# Designing a Minibinder Against a DUF3108 Domain-Containing Protein

The target is a DUF3108 domain-containing protein from Pseudomonadota.

Target sequence: MKFSFLSNAKAFGGQLAVLCAASCVAHVAFAKDLTFDKVFSDKAEPSSIHYQATYQNQSGEHQLEVWRDGQQRLKRRTDDSLETYATRAAGEAEFQMSVLDLKKKIHTRVDRTNLYRIGNFTDWYDLAHGLRHPKGDYQLAAIAAPANAPKALDACKWYGLTQQDRTTQICWSERSRIPLLILDQDGKAVWTVTKVERHPISPKVFVINDEGFIKNDANQDIEKD

Starting binder sequence: SIEEVFEVIKEKLIEYGKEEEIPNLEYIYKLAPNMPPTEGKILLAGVFPKYLKKEDIEEIEEI

The two are predicted to dock like this:
């Protein structure tokens, strides 16, 4: 009598355990990932922004100052040695860009026709926000603020962006629609915003002052060949 | 990478007999380490598109 009960109970319990485990695993495996464009949207961004940041690249640490007026004018200044101006007409995606080499006094210009020919591998969003849309497959997840993170300038939401098994941690400001901190795979800050102003910007900020500069316009110089 | 974009453009300038443009390409490439990668790529690809075929520009876009 007792021996028969134990055999039947074992068979019954085995079926229930298999069903529960399979159901739980399948449900978790289909959880939806966040997308870059929805999380890091420029929708409802300030009409004007002026910010200062430091960033790291192959040549070391750099100081960056950025001015944006609407969707039409952008100025970036790097290390007091380079100035970049990008402008476009209202409602147009293509822009023109000028780079002033302040040390050598060389003005390099990329006009709108040239940018149109090279397609969409360059994006106004990337210039304006200091955050580049990832190429290829990526995973994006909300995360808790990293314990070792520097203090951000303002309130932000933290995200982990993973590509090719490398994770970048991003402190995104919803108020300013820019990243305030970006940490690399090792938790090192590679982008830090140190000042933000959202006041109207004087139009004089965007005037290109190239008096005494040599113009580097390859299209005009080509004729002599 | 910026280096890959530079090498592709340099190869195409040689292939199309535009070696006189290489010194300017090298100047622009020397600016790129001092700017964010997006600006450097725009500058490299945007100055020379007259010399490049559509297929070349598409190749650069994939980098």
């Amino acid at each position: 009598m007792k021996f028969s009960f134990l055999s039947n109970a074992k068979a019954f319990g085995g079926q229930l355990a298999v069903l529960c485990a399979a159901s739980c695993v399948a449900h978790v495996a289909f959880a939806k990932d966040l997308t870059f464009d929805k999380v890091f949207s420029d929708k409802a961004e300030p009409s004007s922004i002026h910010y200062q940041a430091t960033y790291q690249n192959q040549s070391g640490e750099h100081q960056l100052e950025v001015w944006r007026d609407g969707q039409q004018r952008l100025k970036r200044r790097t290390d007091d040695s380079l100035e970049t101006y990008a402008t476009r007409a209202a409602g147009e995606a293509e822009f023109q860009m000028s780079v002033l080499d302040l040390k050598k006094k060389i003005h390099t210009r990329v006009d709108r026709t040239n940018l149109y020919r090279i397609g969409n591998f360059t994006d106004w969003y990337d210039l304006a926000h200091g955050l580049r849309h990832p190429k290829g497959d990526y995973q994006l997840a909300a995360i808790a603020a990293p314990a070792n993170a520097p203090k951000a300038l303002d309130a932000c939401k933290w995200y982990g962006l993973t590509q090719q098994d490398r994770t970048t941690q991003i402190c995104w400001s919803e108020r300013s629609r820019i990243p305030l901190l970006i940490l690399d795979q090792d938790g090192k800050a590679v982008w830090t915003v140190t000042k933000v102003e959202r006041h109207p910007i004087s139009p004089k900020v965007f005037v290109i002052n190239d008096e005494g500069f040599i113009k580097n316009d390859a299209n005009q110089d080509i004729e002599k060949d | 990478s910026i280096e890959e974009v530079f090498e592709v453009i340099k190869e195409k300038l040689i292939e199309y007999g535009k070696e006189e443009e290489i010194p300017n390409l090298e100047y622009i490439y020397k600016l790129a380490p001092n700017m964010p990668p997006t600006e450097g790529k725009i500058l490299l690809a945007g100055v020379f598109p007259k010399y490049l075929k559509k297929e070349d520009i598409e190749e650069i876009e994939e980098i």

Every structure and every binding outcome described here was computed, not measured, so whether any of these designs really binds is unknown.

## The C-terminal helix and the middle of helix 2

The first design carried a single mutation, Glu62→Met, near the end of the binder's last helix. In the parent sequence Glu62 only came near the target's Lys135. Swapping in Glu62→Met was predicted to give a binder that performed just like the parent sequence, which therefore stayed in place. Met62 made no lasting contact with the target. The likely reason is that this position sits at the rim and adds little, whichever side chain it holds.

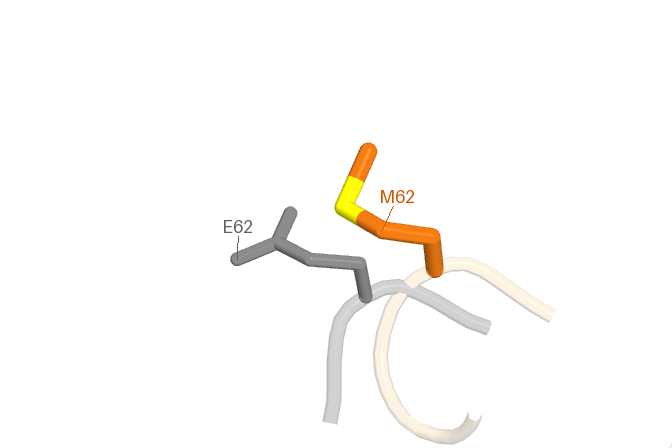
Close-up of Glu62→Met, with the old side chain in gray, the new one in orange and target residues, where drawn, in blue; here none is close enough to be drawn. Only one of the repeated predictions is pictured each time, with dashes for its possible hydrogen bonds; the description keeps to bonds found in a majority of the models.

The next design combined Ile28→Trp/Tyr51→Trp. Ile28, in helix 2, made slight contact with the target's Asn216, while Tyr51, at the end of helix 3, had no steady partner. By prediction, the pair probably impaired binding, and the parent sequence was kept. Trp28 now packed against Thr108 of the target, but Trp51 still found nothing. Nearby, the binder's Asn24 lost its hydrogen bond to Asn216, and Leu43 lost its contact with Thr108, although Glu61 gained a salt bridge with Lys135. A bulky indole at position 28 may have crowded its neighbors, but the two mutations were not separated.

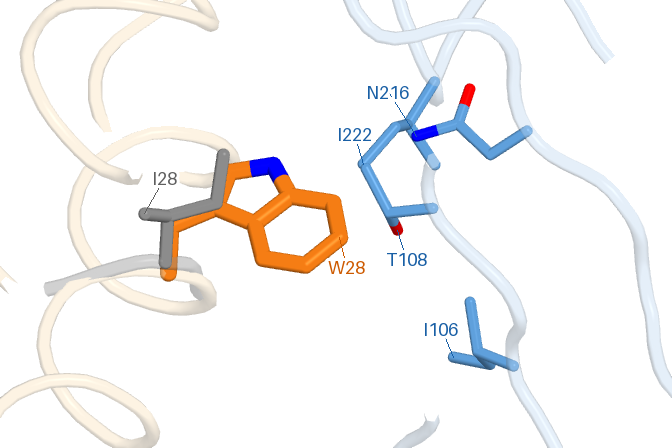
Close-up of Ile28→Trp, with target residues Ile106, Thr108, Asn216 and Ile222.

## From helix 2 into the loop at Met35

Pro33→Ile was tried alone, near the end of helix 2. Pro33 touched the target through its backbone, which hydrogen-bonded to Asn57 and Ser59. This mutation tended to improve binding in the predictions, and by a large margin, so the Ile33 design became the new parent sequence. The backbone hydrogen bonds to Asn57 and Ser59 remained. Around them, the binder's Asn34 gained a hydrogen bond to Ser59, Tyr27 packed against Ile222, and Leu31 met Asp101. Proline fits poorly within a helix, so isoleucine may simply have let this stretch settle better.

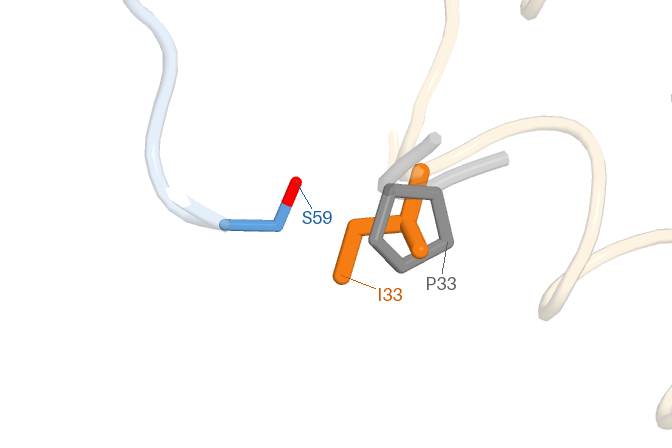
Close-up of Pro33→Ile, with target residue Ser59.

Asn24→Gln/Leu43→Gly came next. Asn24 hydrogen-bonded to the target's Asn216 from helix 2, and Leu43, in helix 3, packed on Val99. Relative to the parent sequence, the pair was predicted to disfavor complex formation strongly, and it was dropped. Gln24 kept the bond to Asn216. Gly43 hardly reached Met97, the whole binder shifted on the target, and the backbone hydrogen bond from Gly46 to Asn114 disappeared. The contacts point toward the missing leucine side chain as the larger problem, though the pair was never split.

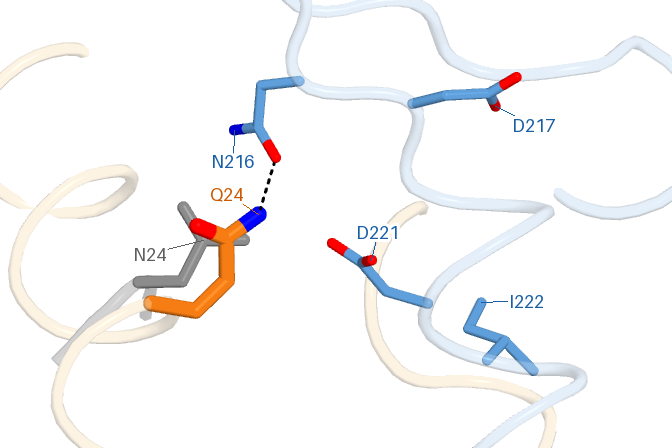
Close-up of Asn24→Gln, with target residues Asn216, Asp217, Asp221 and Ile222.

Met35→Tyr tested the loop between helices 2 and 3. Met35 packed on the target's Leu82 and Val99, while its backbone hydrogen-bonded to Asn57. The predicted call was reduced binding, and the parent sequence stood. Tyr35 still packed on Leu82 but lost Val99 and the bond to Asn57. Ile33 also lost its backbone bonds to Asn57 and Ser59. The larger, stiffer ring probably fitted less well than the flexible methionine and eased this segment off the target.

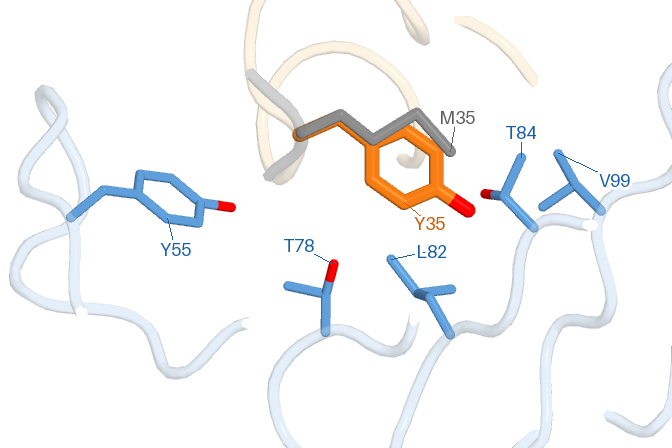
Close-up of Met35→Tyr, with target residues Tyr55, Thr78, Leu82, Thr84 and Val99.

## Glu39 and Leu43 on helix 3

Glu39→Asn/Glu61→Tyr paired a central position with a peripheral one. Glu39 formed a salt bridge with the target's Arg76, hydrogen-bonded to Thr84 and packed on Leu127. Glu61, in the last helix, lay loosely near Ile118, Gly119, Asn120 and Lys135. Swapping in both was predicted to leave a much weaker binder, and the parent sequence was retained. The model did not settle on a trustworthy placement, so the new contacts cannot be read. Asparagine is shorter than glutamate and uncharged, so it could not have replaced the salt bridge to Arg76.

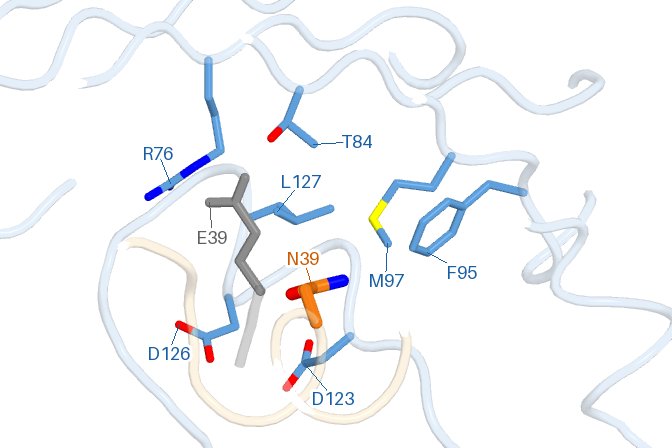
Close-up of Glu39→Asn, with target residues Arg76, Thr84, Phe95, Met97, Asp123, Asp126 and Leu127.

Pro37→Ile/Leu43→Pro followed. Pro37, at the start of helix 3, lay at the edge of Arg132, and Leu43 packed on Val99. By prediction this pair probably impaired binding severely, and it was not carried forward. Again no reliable placement emerged. A proline in the middle of helix 3 would be expected to disturb the helix as well as remove the leucine, but the design does not show how much each mutation contributed.

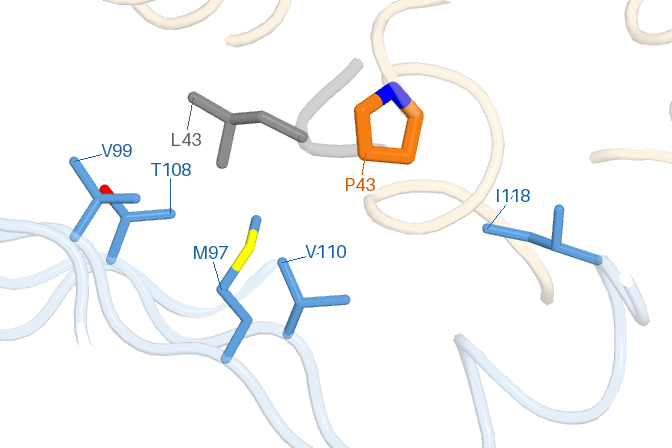
Close-up of Leu43→Pro, with the variant laid onto the earlier design's pose and target residues Met97, Val99, Thr108, Val110 and Ile118.

Ile28→Pro/Glu39→Leu returned to two earlier positions. Ile28 lightly touched Thr108 and Asn216, and Glu39 held Arg76 and Thr84 as before. The pair tended to worsen binding in the predictions, again by a wide margin, so the parent sequence held. No dependable pose was available to explain why. Leucine has no charge to offer Arg76, and proline may have disrupted helix 2; either could have contributed.

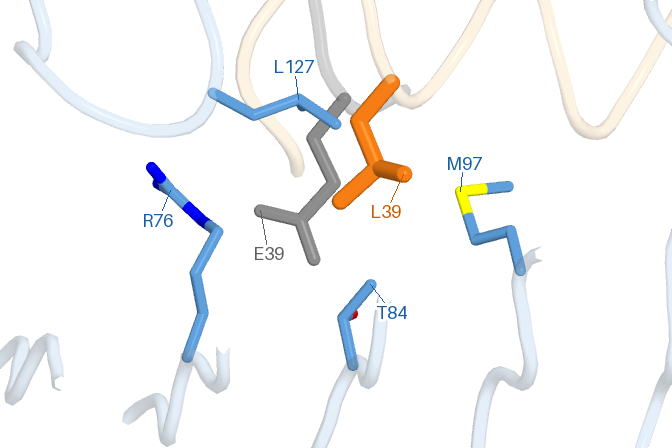
Close-up of Glu39→Leu, with target residues Arg76, Thr84, Met97 and Leu127.

## The Met35 loop and the edges at Glu21 and Glu61

Met35→Gln/Glu61→Gln changed the loop and the last helix together. Met35 packed on Leu82 and Val99, with its backbone bonded to Asn57, and Glu61 had only loose contacts. Relative to the parent sequence, the pair seemed to disfavor the predicted complex, and it was set aside. Gln35 hydrogen-bonded to Thr78 and kept Leu82, but lost Val99 and Asn57. The side chain of Gln61 hydrogen-bonded to the backbone of Ile118 and packed on Phe121. These gains did not make up for the change, perhaps because a polar amide suits the greasy Leu82 and Val99 surface less well than methionine.

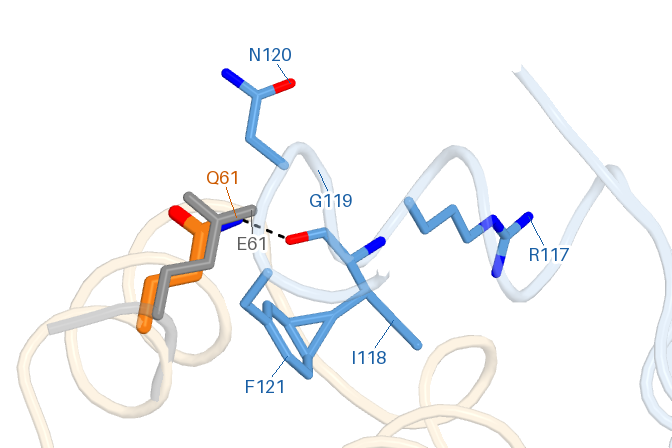
Close-up of Glu61→Gln, with target residues Arg117, Ile118, Gly119, Asn120 and Phe121.

Glu21→Arg/Glu61→Tyr sat at two edges of the interface. Glu21 only brushed the target's Ala218, and Glu61 was loosely placed as before. The predicted call was no change in binding, and the parent sequence remained. Arg21 packed against Asp221, an oppositely charged neighbor, while Tyr61 made a backbone hydrogen bond to Lys135. Since Tyr61 was tolerated here, it was probably not the main fault in the design that paired it with Asn39, unless Arg21 compensated for it.

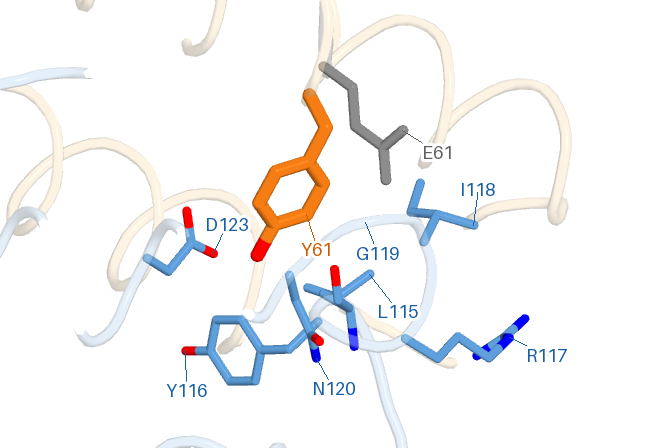
Close-up of Glu61→Tyr, with target residues Leu115, Tyr116, Arg117, Ile118, Gly119, Asn120 and Asp123.

## The greasy face of helix 3, and Glu39 again

Ile42→Leu/Pro49→Val altered two contact positions on helix 3. Ile42 packed on the target's Met97, Asp123 and Leu127. Pro49 packed on Asn114 and Arg117 and hydrogen-bonded to Arg117 through its backbone. Swapping in both was predicted to give a stronger binder, which became the new parent sequence. Leu42 kept its partners and also reached Phe95, Leu115 and Ile118. Val49 kept its own and added Ile118. The likely reason is better hydrophobic packing, with credit shared because the two were not tested apart.

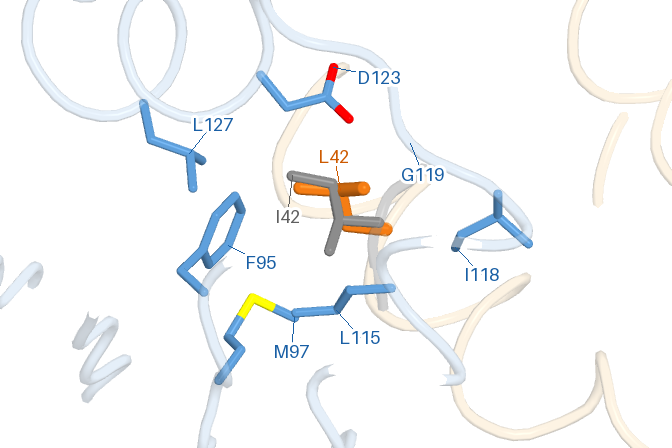
Close-up of Ile42→Leu, with target residues Phe95, Met97, Leu115, Ile118, Gly119, Asp123 and Leu127.

Glu39→Trp/Leu52→Tyr brought a large aromatic to position 39. Glu39 still held its salt bridge with Arg76 and its hydrogen bond to Thr84, and Leu52 hydrogen-bonded to Arg117 through its backbone. By prediction, the pair probably impaired binding badly, and the parent sequence was kept. Trp39 packed widely, on Leu74, Arg76, Thr84, Ala86, Met97 and Leu127, and its side chain hydrogen-bonded to the backbone of Leu127. Tyr52 found no steady partner. Broad packing apparently could not replace the lost charge pairing, though Tyr52 may also have hurt.

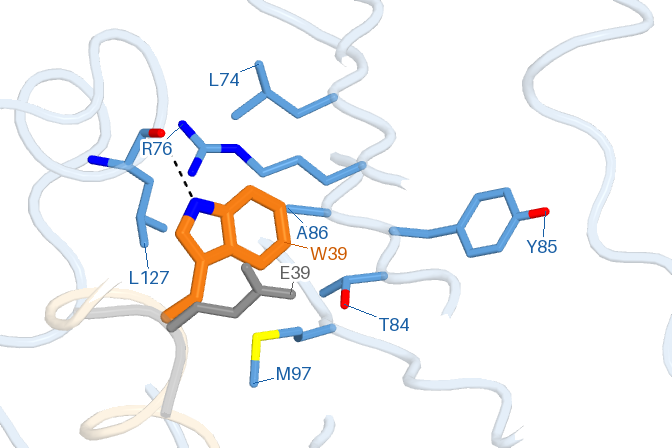
Close-up of Glu39→Trp, with target residues Leu74, Arg76, Thr84, Tyr85, Ala86, Met97 and Leu127.

Glu39→Phe then tested the position alone, against the same contacts with Arg76, Thr84 and Leu127. It tended to worsen binding in the predictions, by a large margin, and was not kept. Phe39 packed on Arg76, Asp126 and Leu127 but had neither the salt bridge nor the bond to Thr84. With no second mutation to share the blame, the loss of glutamate's charge is the simplest explanation.

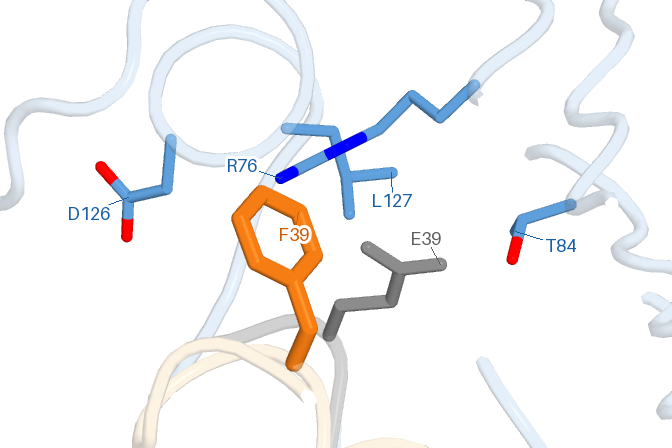
Close-up of Glu39→Phe, with target residues Arg76, Thr84, Asp126 and Leu127.

## Tyr27, Ala45 and the turn into helix 3

Tyr27→Leu/Ala45→Met touched helices 2 and 3. Tyr27 hydrogen-bonded to the target's Asp101 and packed on Ile106, while Ala45 packed on Ile118. Relative to the parent sequence, the pair seemed to disfavor the predicted complex, and it was left behind. Leu27 packed on Lys104 and Ile106, and Met45 reached Phe121 as well as Ile118. Leu42, however, lost Ile118 and Asp123. Leucine cannot hydrogen-bond to Asp101 as tyrosine did, which may explain part of the drop; the larger Met45 may account for some too.

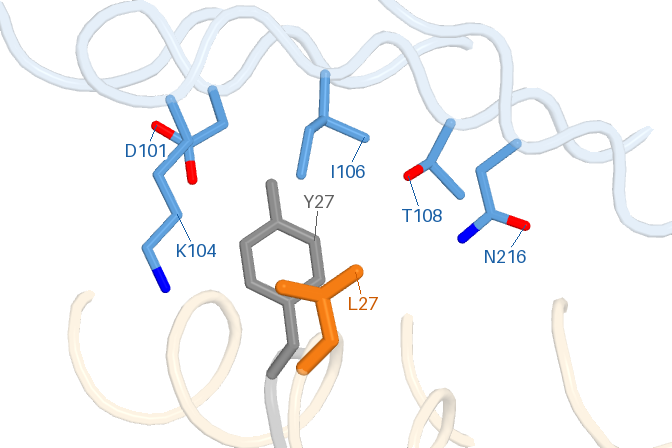
Close-up of Tyr27→Leu, with target residues Asp101, Lys104, Ile106, Thr108 and Asn216.

Pro36→Gln/Pro37→His replaced neighboring prolines where the loop enters helix 3. Pro36 packed on the target's Tyr55, and Pro37 packed on Arg132. The predicted call was enhanced binding, and this design became the parent sequence. Gln36 packed on Tyr55 and Trp191, and its side chain hydrogen-bonded to Arg76 and to the backbone of Gly130. His37 hydrogen-bonded to Arg132, and nearby Thr38 gained a hydrogen bond to Asp126. Polar side chains probably suited this surface because they could form bonds that proline side chains cannot.

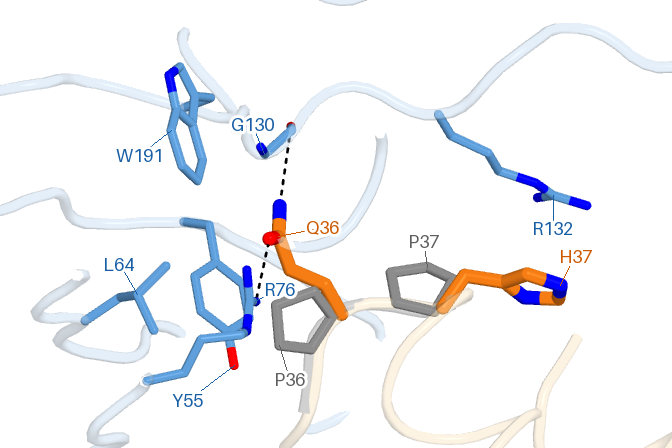
Close-up of Pro36→Gln/Pro37→His, with target residues Tyr55, Leu64, Arg76, Gly130, Arg132 and Trp191.

That was the best design overall, predicted to bind far better than the start. It carries Pro33→Ile, Pro36→Gln, Pro37→His, Ile42→Leu and Pro49→Val.

Final binder sequence: SIEEVFEVIKEKLIEYGKEEEIPNLEYIYKLAINMQHTEGKLLLAGVFVKYLKKEDIEEIEEI

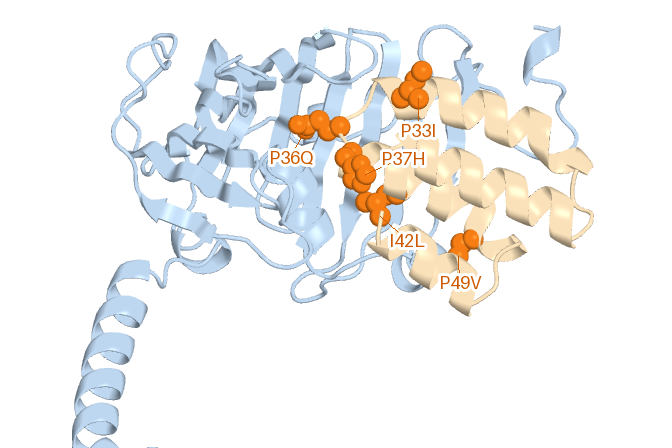
The whole final complex, with the target in pale blue, the binder in pale orange and the side chains that differ from the start as orange spheres.

## What this target wants from a binder

The predictions favor an acidic anchor at position 39, where glutamate pairs with the target's Arg76 and Thr84. Asparagine, leucine, tryptophan and phenylalanine all fared far worse there, and phenylalanine did so alone. Around that anchor, helix 3 should stay hydrophobic: leucine at 43, and probably leucine at 42 and valine at 49, facing Met97, Val99, Leu127 and Ile118. Glycine and proline at 43 are best avoided, although each was tested only in a pair.

In helix 2, isoleucine at 33 was clearly favored over proline. Tyrosine at 27 is worth keeping for Asp101, with less certainty, and tryptophan or proline at 28 looks risky. Methionine suits position 35 better than tyrosine, and probably better than glutamine. At 36 and 37, polar glutamine and histidine were favored together, near Arg76, Gly130 and Arg132. Positions 21, 61 and 62 appear more forgiving, so changes there are less likely to matter than protecting the center.